User: The target is a bacterial DUF2795 domain-containing protein.

Target sequence: MTRGVGGKSPSNLATHLKGIDFPCMKQDLVAHARGAGAEAAVMDVLEAMPDREYGTMADVMEGFGEARRDSEDSDEGGDEEDG

Starting minibinder sequence: SSLFERARRLRIFKYFVKKNRKELEKIAKRNGMSLTKLIEEFSRMFNAFPDYSVEEIYEALLEALQ

Folding the sequences together gives this model.
């Protein structure tokens, strides 16, 4: 399934952040991903992450996962109900 | 999500770690970290993406450590 390797997936994020040094700031994540060719959808989520220091990839993944959900605009179930 | 889904995901994670313990130990050593630290980071990634399988998050962990 391409869902797990493309788009806003954690694997795709990890690929676009490969080689980044920790600790880093949000702006370092954005610059690194942009330089690696991350698509707009990924960049939008990165830009929406809290503007703070990130000490490990797990910290980044937590921030990205939360921002990804918030960017969906319907965090608690914005699945399918037109609500 | 629901408490049932959360509990189910925890069981899946624990089983995966148990099944792959030796490989995780090798990965931790290669990356200069304890097995405990690696499992903690893996768990945090798994919880951050509740719509992804443990296998998908494992692949992301491997990508992140390269």
């Amino acid at each position: 399934m391409t869902r797990g390797v493309g788009g806003k997936s954690p694997s795709n994020l990890a690929t676009h952040l490969k080689g980044i040094d920790f600790p880093c700031m949000k702006q370092d994540l954005v610059a690194h991903a942009r330089g690696a060719g991350a698509e707009a959808a990924v960049m939008d989520v990165l830009e929406a992450m809290p503007d703070r220091e990130y000490g490990t990839m797990a910290d980044v993944m937590e921030g990205f996962g939360e921002a990804r959900r918030d960017s969906e605009d319907s965090d608690e179930g914005g699945d399918e109900e037109d609500g | 999500s629901s408490l049932f889904e959360r509990a189910r995901r925890l069981r899946i994670f624990k089983y995966f770690v148990k099944k792959n313990r030796k490989e995780l130990e090798k990965i931790a050593k290669r990356n200069g970290m304890s097995l405990t630290k690696l499992i903690e980071e893996f768990s945090r990634m798994f919880n951050a993406f509740p719509d992804y399988s443990v296998e998908e998050i494992y692949e992301a962990l491997l990508e992140a450590l390269q």

All structures and binding outcomes here are computed predictions, not measurements.

Binder A48, in helix 2, rests against target E62. True or false: relative to the starting design, A48M is predicted to favor binding.

Reply: False; it is predicted to disfavor binding strongly. The mutant has no reliable placement on the target, so its contacts can't be read. Methionine may simply need more room than this spot offers. The starting design remains the current lead.

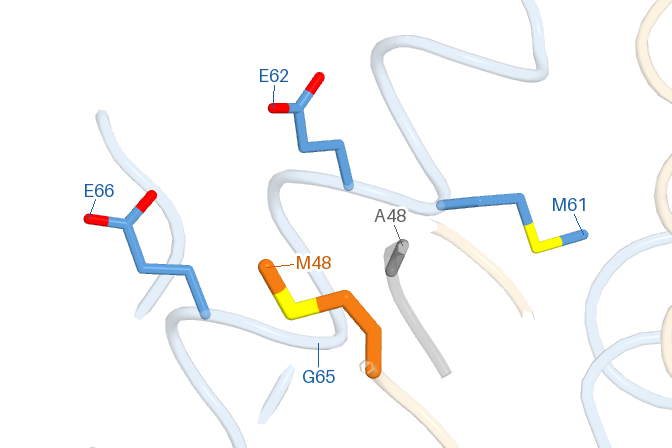
A48M is shown with the old side chain in gray, the new one in orange, and target M61, E62, G65 and E66 in blue. Throughout, dashed lines are the polar contacts of just the one model drawn; the text goes by what most predictions agree on, which may be fewer bonds.

User: Binder A64, in helix 3, touches target M57. True or false: with A64S, predicted binding falls short of the current lead's.

Reply: False; it is predicted to bind better. Serine stays small and adds a hydroxyl, but it touches the same target M57, so the contacts don't explain the gain. A64S is carried forward in the current lead.

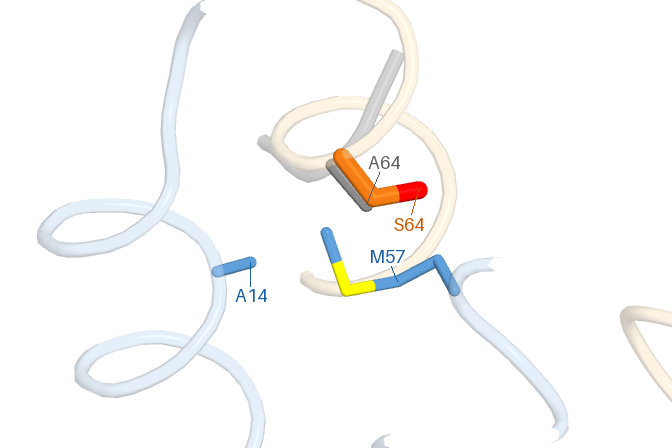
A64S is shown with target A14 and M57.

User: Binder E63, in helix 3, lies against target A14 and T15. Is E63P likely to make the binder stickier?

Reply: No, it is predicted to be less sticky. Proline keeps target A14 but loses T15, and binder S64 leaves target M57. Binder Q66 now meets target K18, while binder D51 comes near the like-charged target E72. Proline lacks the backbone NH that a helix uses for hydrogen bonding, so it may distort helix 3.

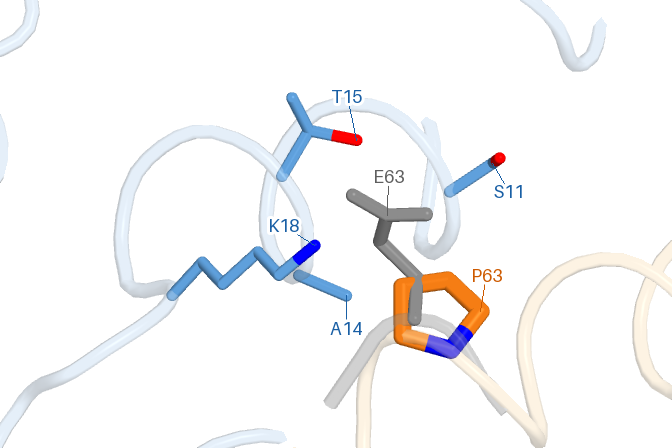
E63P is shown with target S11, A14, T15 and K18.

User: Binder K37, in helix 2, only grazes target T56. I'm worried K37G might wreck binding. Should I be?

Reply: No, it is predicted to leave binding about where it is. Glycine has no lasting contact with the target, which suggests the lysine's light touch contributes little. The mutation is not kept.

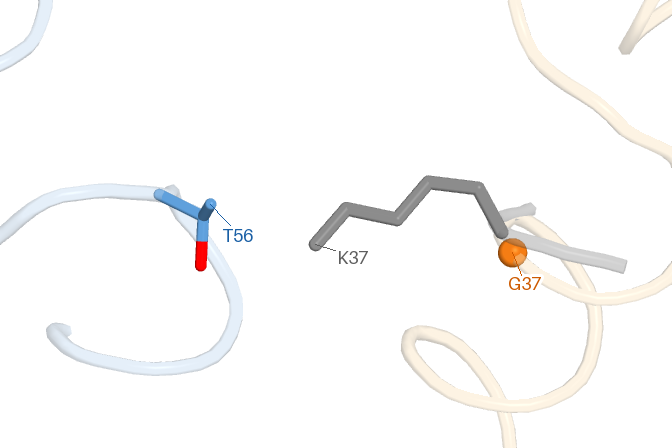
K37G is shown with target T56.

User: Back to binder E63, which touches target A14 and T15. Could you tell me whether E63R improves affinity?

Reply: No, predicted affinity is about steady. Arginine lies along target S11 and hydrogen bonds to its backbone and to T15, but gives up A14. Since reversing the charge changes so little, charge is probably not the main concern here. The current lead keeps E63.

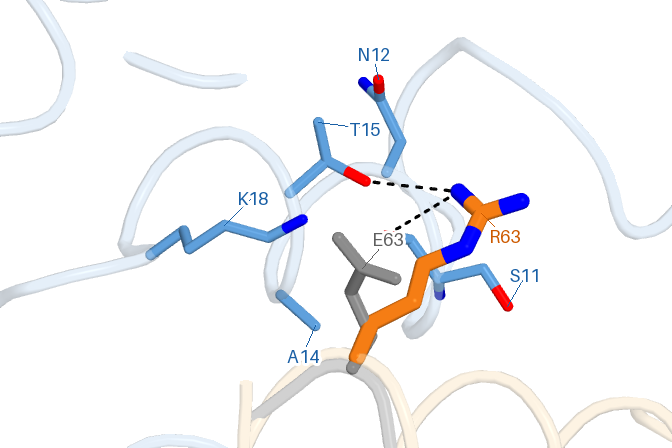
E63R is shown with target S11, N12, A14, T15 and K18.

User: With E63I, replacing that same glutamate beside target A14 and T15, is binding tightened or loosened?

Reply: Tightened, by the look of the prediction. Isoleucine keeps target A14 and T15 and also reaches S11 and K18. Its compact, branched hydrocarbon probably fits the methyl groups and other carbon atoms of this patch better than a long charged side chain does. E63I joins A64S in the current lead.

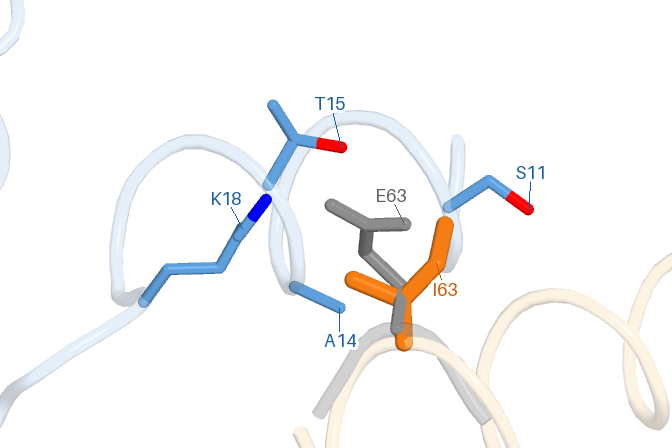
E63I is shown with target S11, A14, T15 and K18.

User: Binder A7, in helix 1, has no consistent contact with the target. True or false: relative to the current lead, A7L would favor binding.

Reply: False; binding is predicted to be essentially unaffected. Leucine doesn't engage the target either, so its extra nonpolar surface presumably adds nothing to the interface. A7 stays.

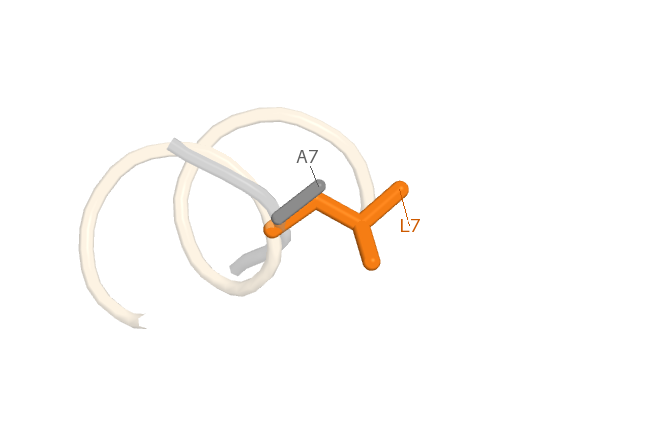
A7L is shown with the old binder laid onto the new pose and no target residue close enough to draw.

User: Binder A60, in helix 3, sits against target P10 and S11. True or false: with A60H, the binder no longer binds as well as the current lead.

Reply: True, it is predicted to bind far less well. No dependable bound arrangement emerges for this mutant. The likely reason is that alanine's methyl lets helix 3 approach the target closely, leaving no space for a histidine ring.

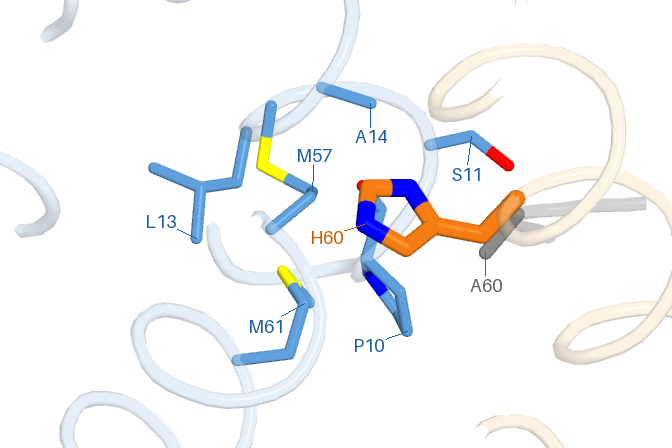
A60H is shown with target P10, S11, L13, A14, M57 and M61.

User: Binder Y52, in the loop between helices 2 and 3, leans on target S9 and P10. Is Y52W likely to make the binder stickier?

Reply: No, it is expected to be much less sticky. Tryptophan still touches target S9 and P10, but nearby binder F49 loses target G65 and R68. The larger ring may shift the loop and partly unseat that phenylalanine.

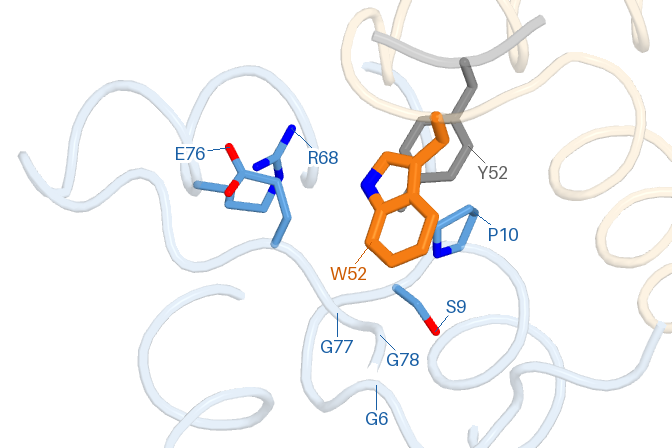
Y52W is shown with target residues including G6, S9, P10 and R68.

User: In the same loop, binder D51 forms a salt bridge with target R68. Should I worry that D51W might wreck binding?

Reply: Yes, binding is predicted to worsen sharply. The salt bridge disappears and tryptophan lies against target R69 instead. Binder F49 loses target R68, and binder I63 loses target K18. Binder Y52 gains a hydrogen bond to target R68, and binder E41 settles against target T56 and A58, but these apparently don't compensate. The charge pair probably helps hold the loop in place.

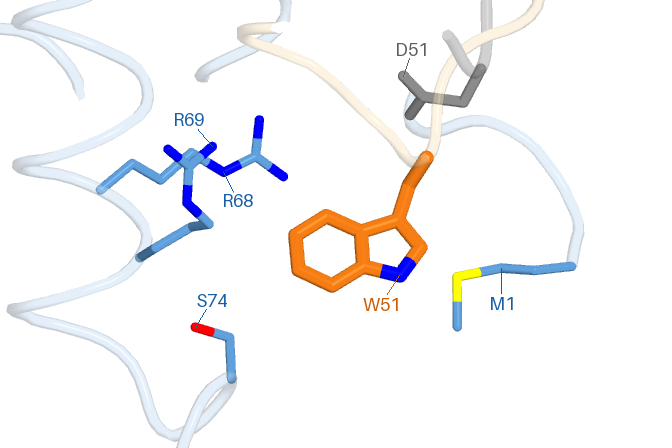
D51W is shown with target M1, R68, R69 and S74.

User: Binder I57, in helix 3, contacts target P10. Can you tell me whether I57Y improves affinity?

Reply: No, predicted affinity drops. Tyrosine keeps target P10, binder E56 gains contact with target P10 and a hydrogen bond to S9, and binder Y52 hydrogen bonds to target R68. However, binder A48 loses its backbone hydrogen bond to target R69, and binder A60 loses target S11. The bigger ring may tilt the binder away from its close fit.

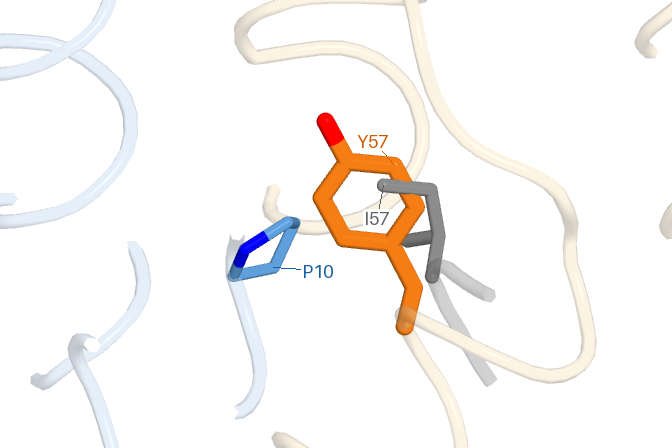
I57Y is shown with target P10.

User: In the current lead, binder A48 touches target E62 and makes that backbone hydrogen bond to target R69. With A48Q, is binding tightened or loosened?

Reply: Greatly loosened, according to the prediction. Glutamine still touches target E62, and binder Q66 gains a hydrogen bond to target K18, but the bond to target R69 is gone. Nonpolar methionine and polar glutamine both fare badly here, which points to size as the problem.

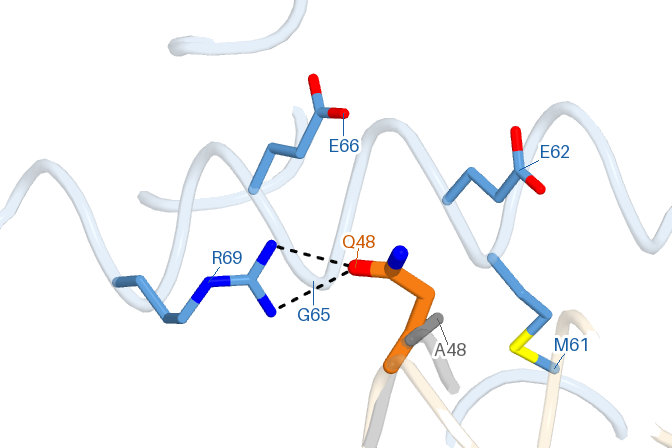
A48Q is shown with target M61, E62, G65, E66 and R69.

User: Binder E41, in helix 2, just brushes target T56 and A58. True or false: relative to the current lead, E41R would favor binding.

Reply: False; it is predicted to disfavor binding heavily. Arginine meets target T56 and A58 more fully, yet binder A48 loses its bond to target R69, binder A60 loses target S11, and binder I63 loses target K18. The longer, positive side chain may repel binder R44 or lever the binder out of position.

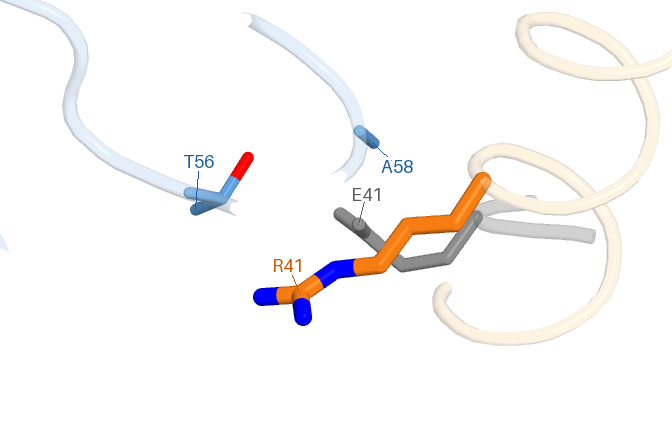
E41R is shown with target T56 and A58.

User: Take binder A60 again, next to target P10 and S11. True or false: with A60Y, the binder no longer binds as well as the current lead.

Reply: True, predicted binding is far weaker. As with histidine, the mutant can't be placed on the target with any certainty, consistent with a gap too narrow for a ring.

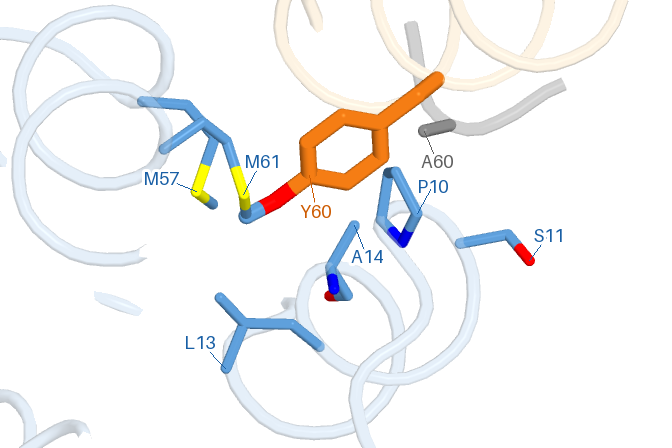
A60Y is shown with target P10, S11, L13, A14, M57 and M61.

User: Is A60Q, replacing that same alanine against target P10 and S11, likely to make the binder stickier?

Reply: No, it is predicted to be far less sticky. Glutamine reaches target A14 instead and hydrogen bonds to the backbone of target L13 and A14. Meanwhile binder I57 loses target P10 and binder I63 loses target S11, though binder M45 picks up target M57. Even a flexible side chain seems to displace helix 3, so bulk is the likely fault in all three mutations here.

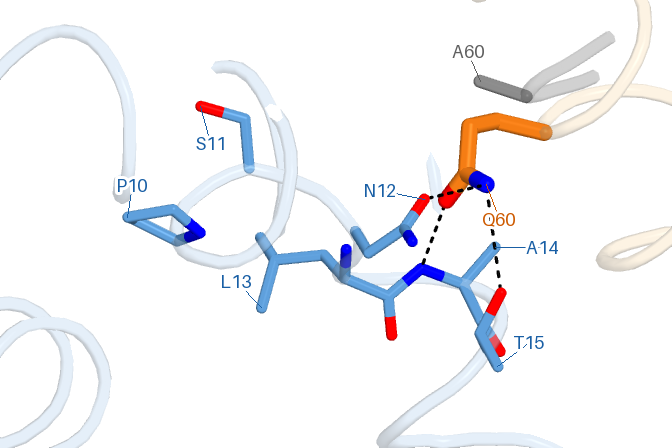
A60Q is shown with target P10, S11, N12, L13, A14 and T15.

User: Binder L10, in helix 1, makes no stable contact with the target. I'm worried L10R might wreck binding. Should I be?

Reply: No, modelled binding hardly moves. Arginine also stays off the target, which probably explains the tolerance. Binder P50 gains a contact with target R69 without evident benefit, and the mutation is not kept.

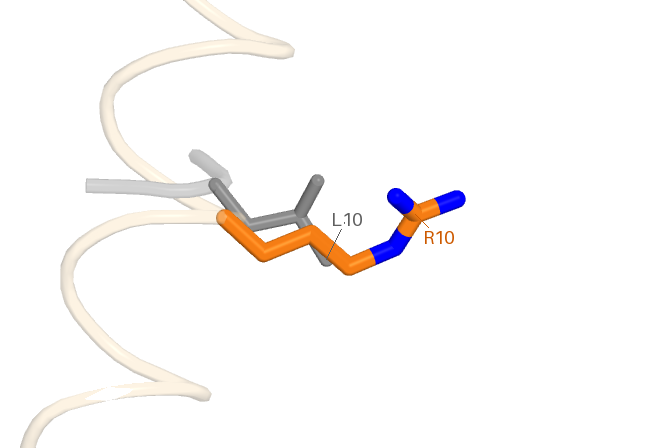
L10R is shown with no target residue near enough to draw.

User: Binder I63 nestles against target S11, A14, T15 and K18. I'd like to know whether I63Y improves affinity.

Reply: No, computed affinity drops steeply. Tyrosine retains only target S11, while elsewhere binder E41 gains contact with target A58. The long, flat ring apparently can't cover the patch as isoleucine does, so shape seems to matter alongside nonpolar character.

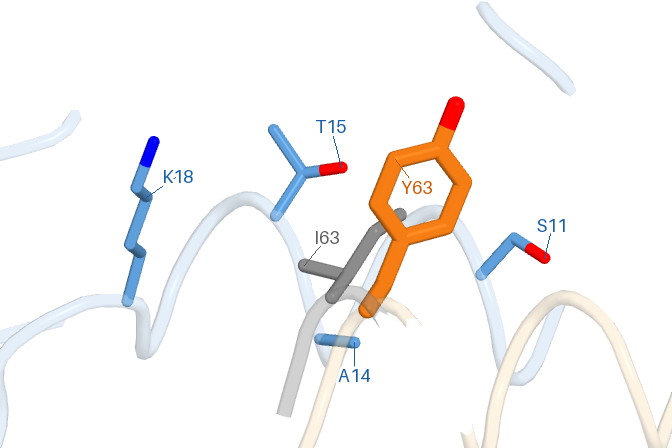
I63Y is shown with target S11, A14, T15 and K18.

User: Binder R44, in helix 2, lies against target A58 and E62 and forms salt bridges with target D59 and E62. With R44K, is binding tightened or loosened?

Reply: Seemingly neither, in the prediction. Lysine keeps target A58 and the salt bridge to D59 but loses E62. Binder E41 closes in on target T56 and A58, hydrogen bonding to T56. The retained positive charge may be enough, or those new contacts may offset the loss. R44 stays.

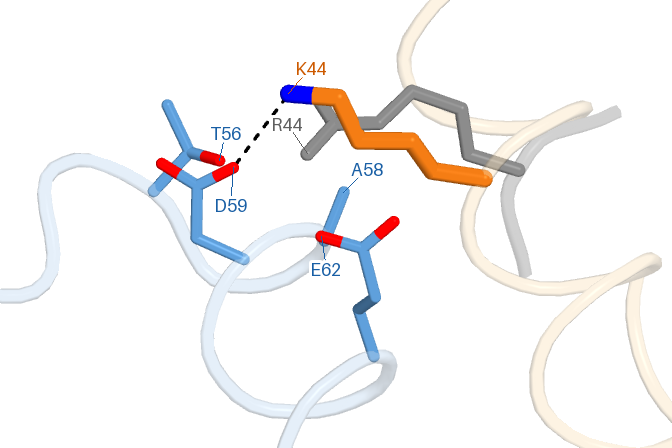
R44K is shown with target T56, A58, D59 and E62.

User: Which design comes out best overall?

Reply: The one carrying A64S and E63I, which is predicted to bind better than the starting design and has a confidently modelled interface.

Its sequence: SSLFERARRLRIFKYFVKKNRKELEKIAKRNGMSLTKLIEEFSRMFNAFPDYSVEEIYEALLISLQ

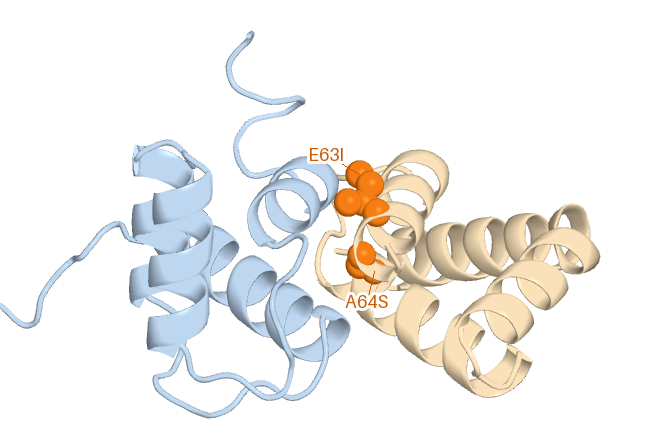
The whole final complex is shown with the target in pale blue, the binder in pale orange, and the side chains from E63I and A64S as orange spheres.

User: What does this target want from a binder?

Reply: The predictions favor a close fit by the binder's helix 2, helix 3 and the loop between them. Binder F49 lays an aromatic ring among target P10, M61, F64, G65 and R68, and binder M45 covers target A58 and M61, though neither is tested by mutation. Around target P10, the binder does better with tyrosine than tryptophan at 52, and with isoleucine than tyrosine at 57.

The predicted gains lie on helix 3: a compact, branched nonpolar side chain at binder 63 against target S11, A14, T15 and K18, and serine at binder 64 beside target M57. Complementary charges also appear favored, with binder D51 facing target R68, and either arginine or lysine at binder 44 facing target D59.

The predictions favor keeping binder 48 and 60 as small as alanine, since every larger replacement tried costs heavily. They also argue against proline or tyrosine at binder 63, tryptophan at 51 and arginine at 41, even when new contacts appear. The mutations at binder 7, 10 and 37, off the interface or at its edge, make little predicted difference.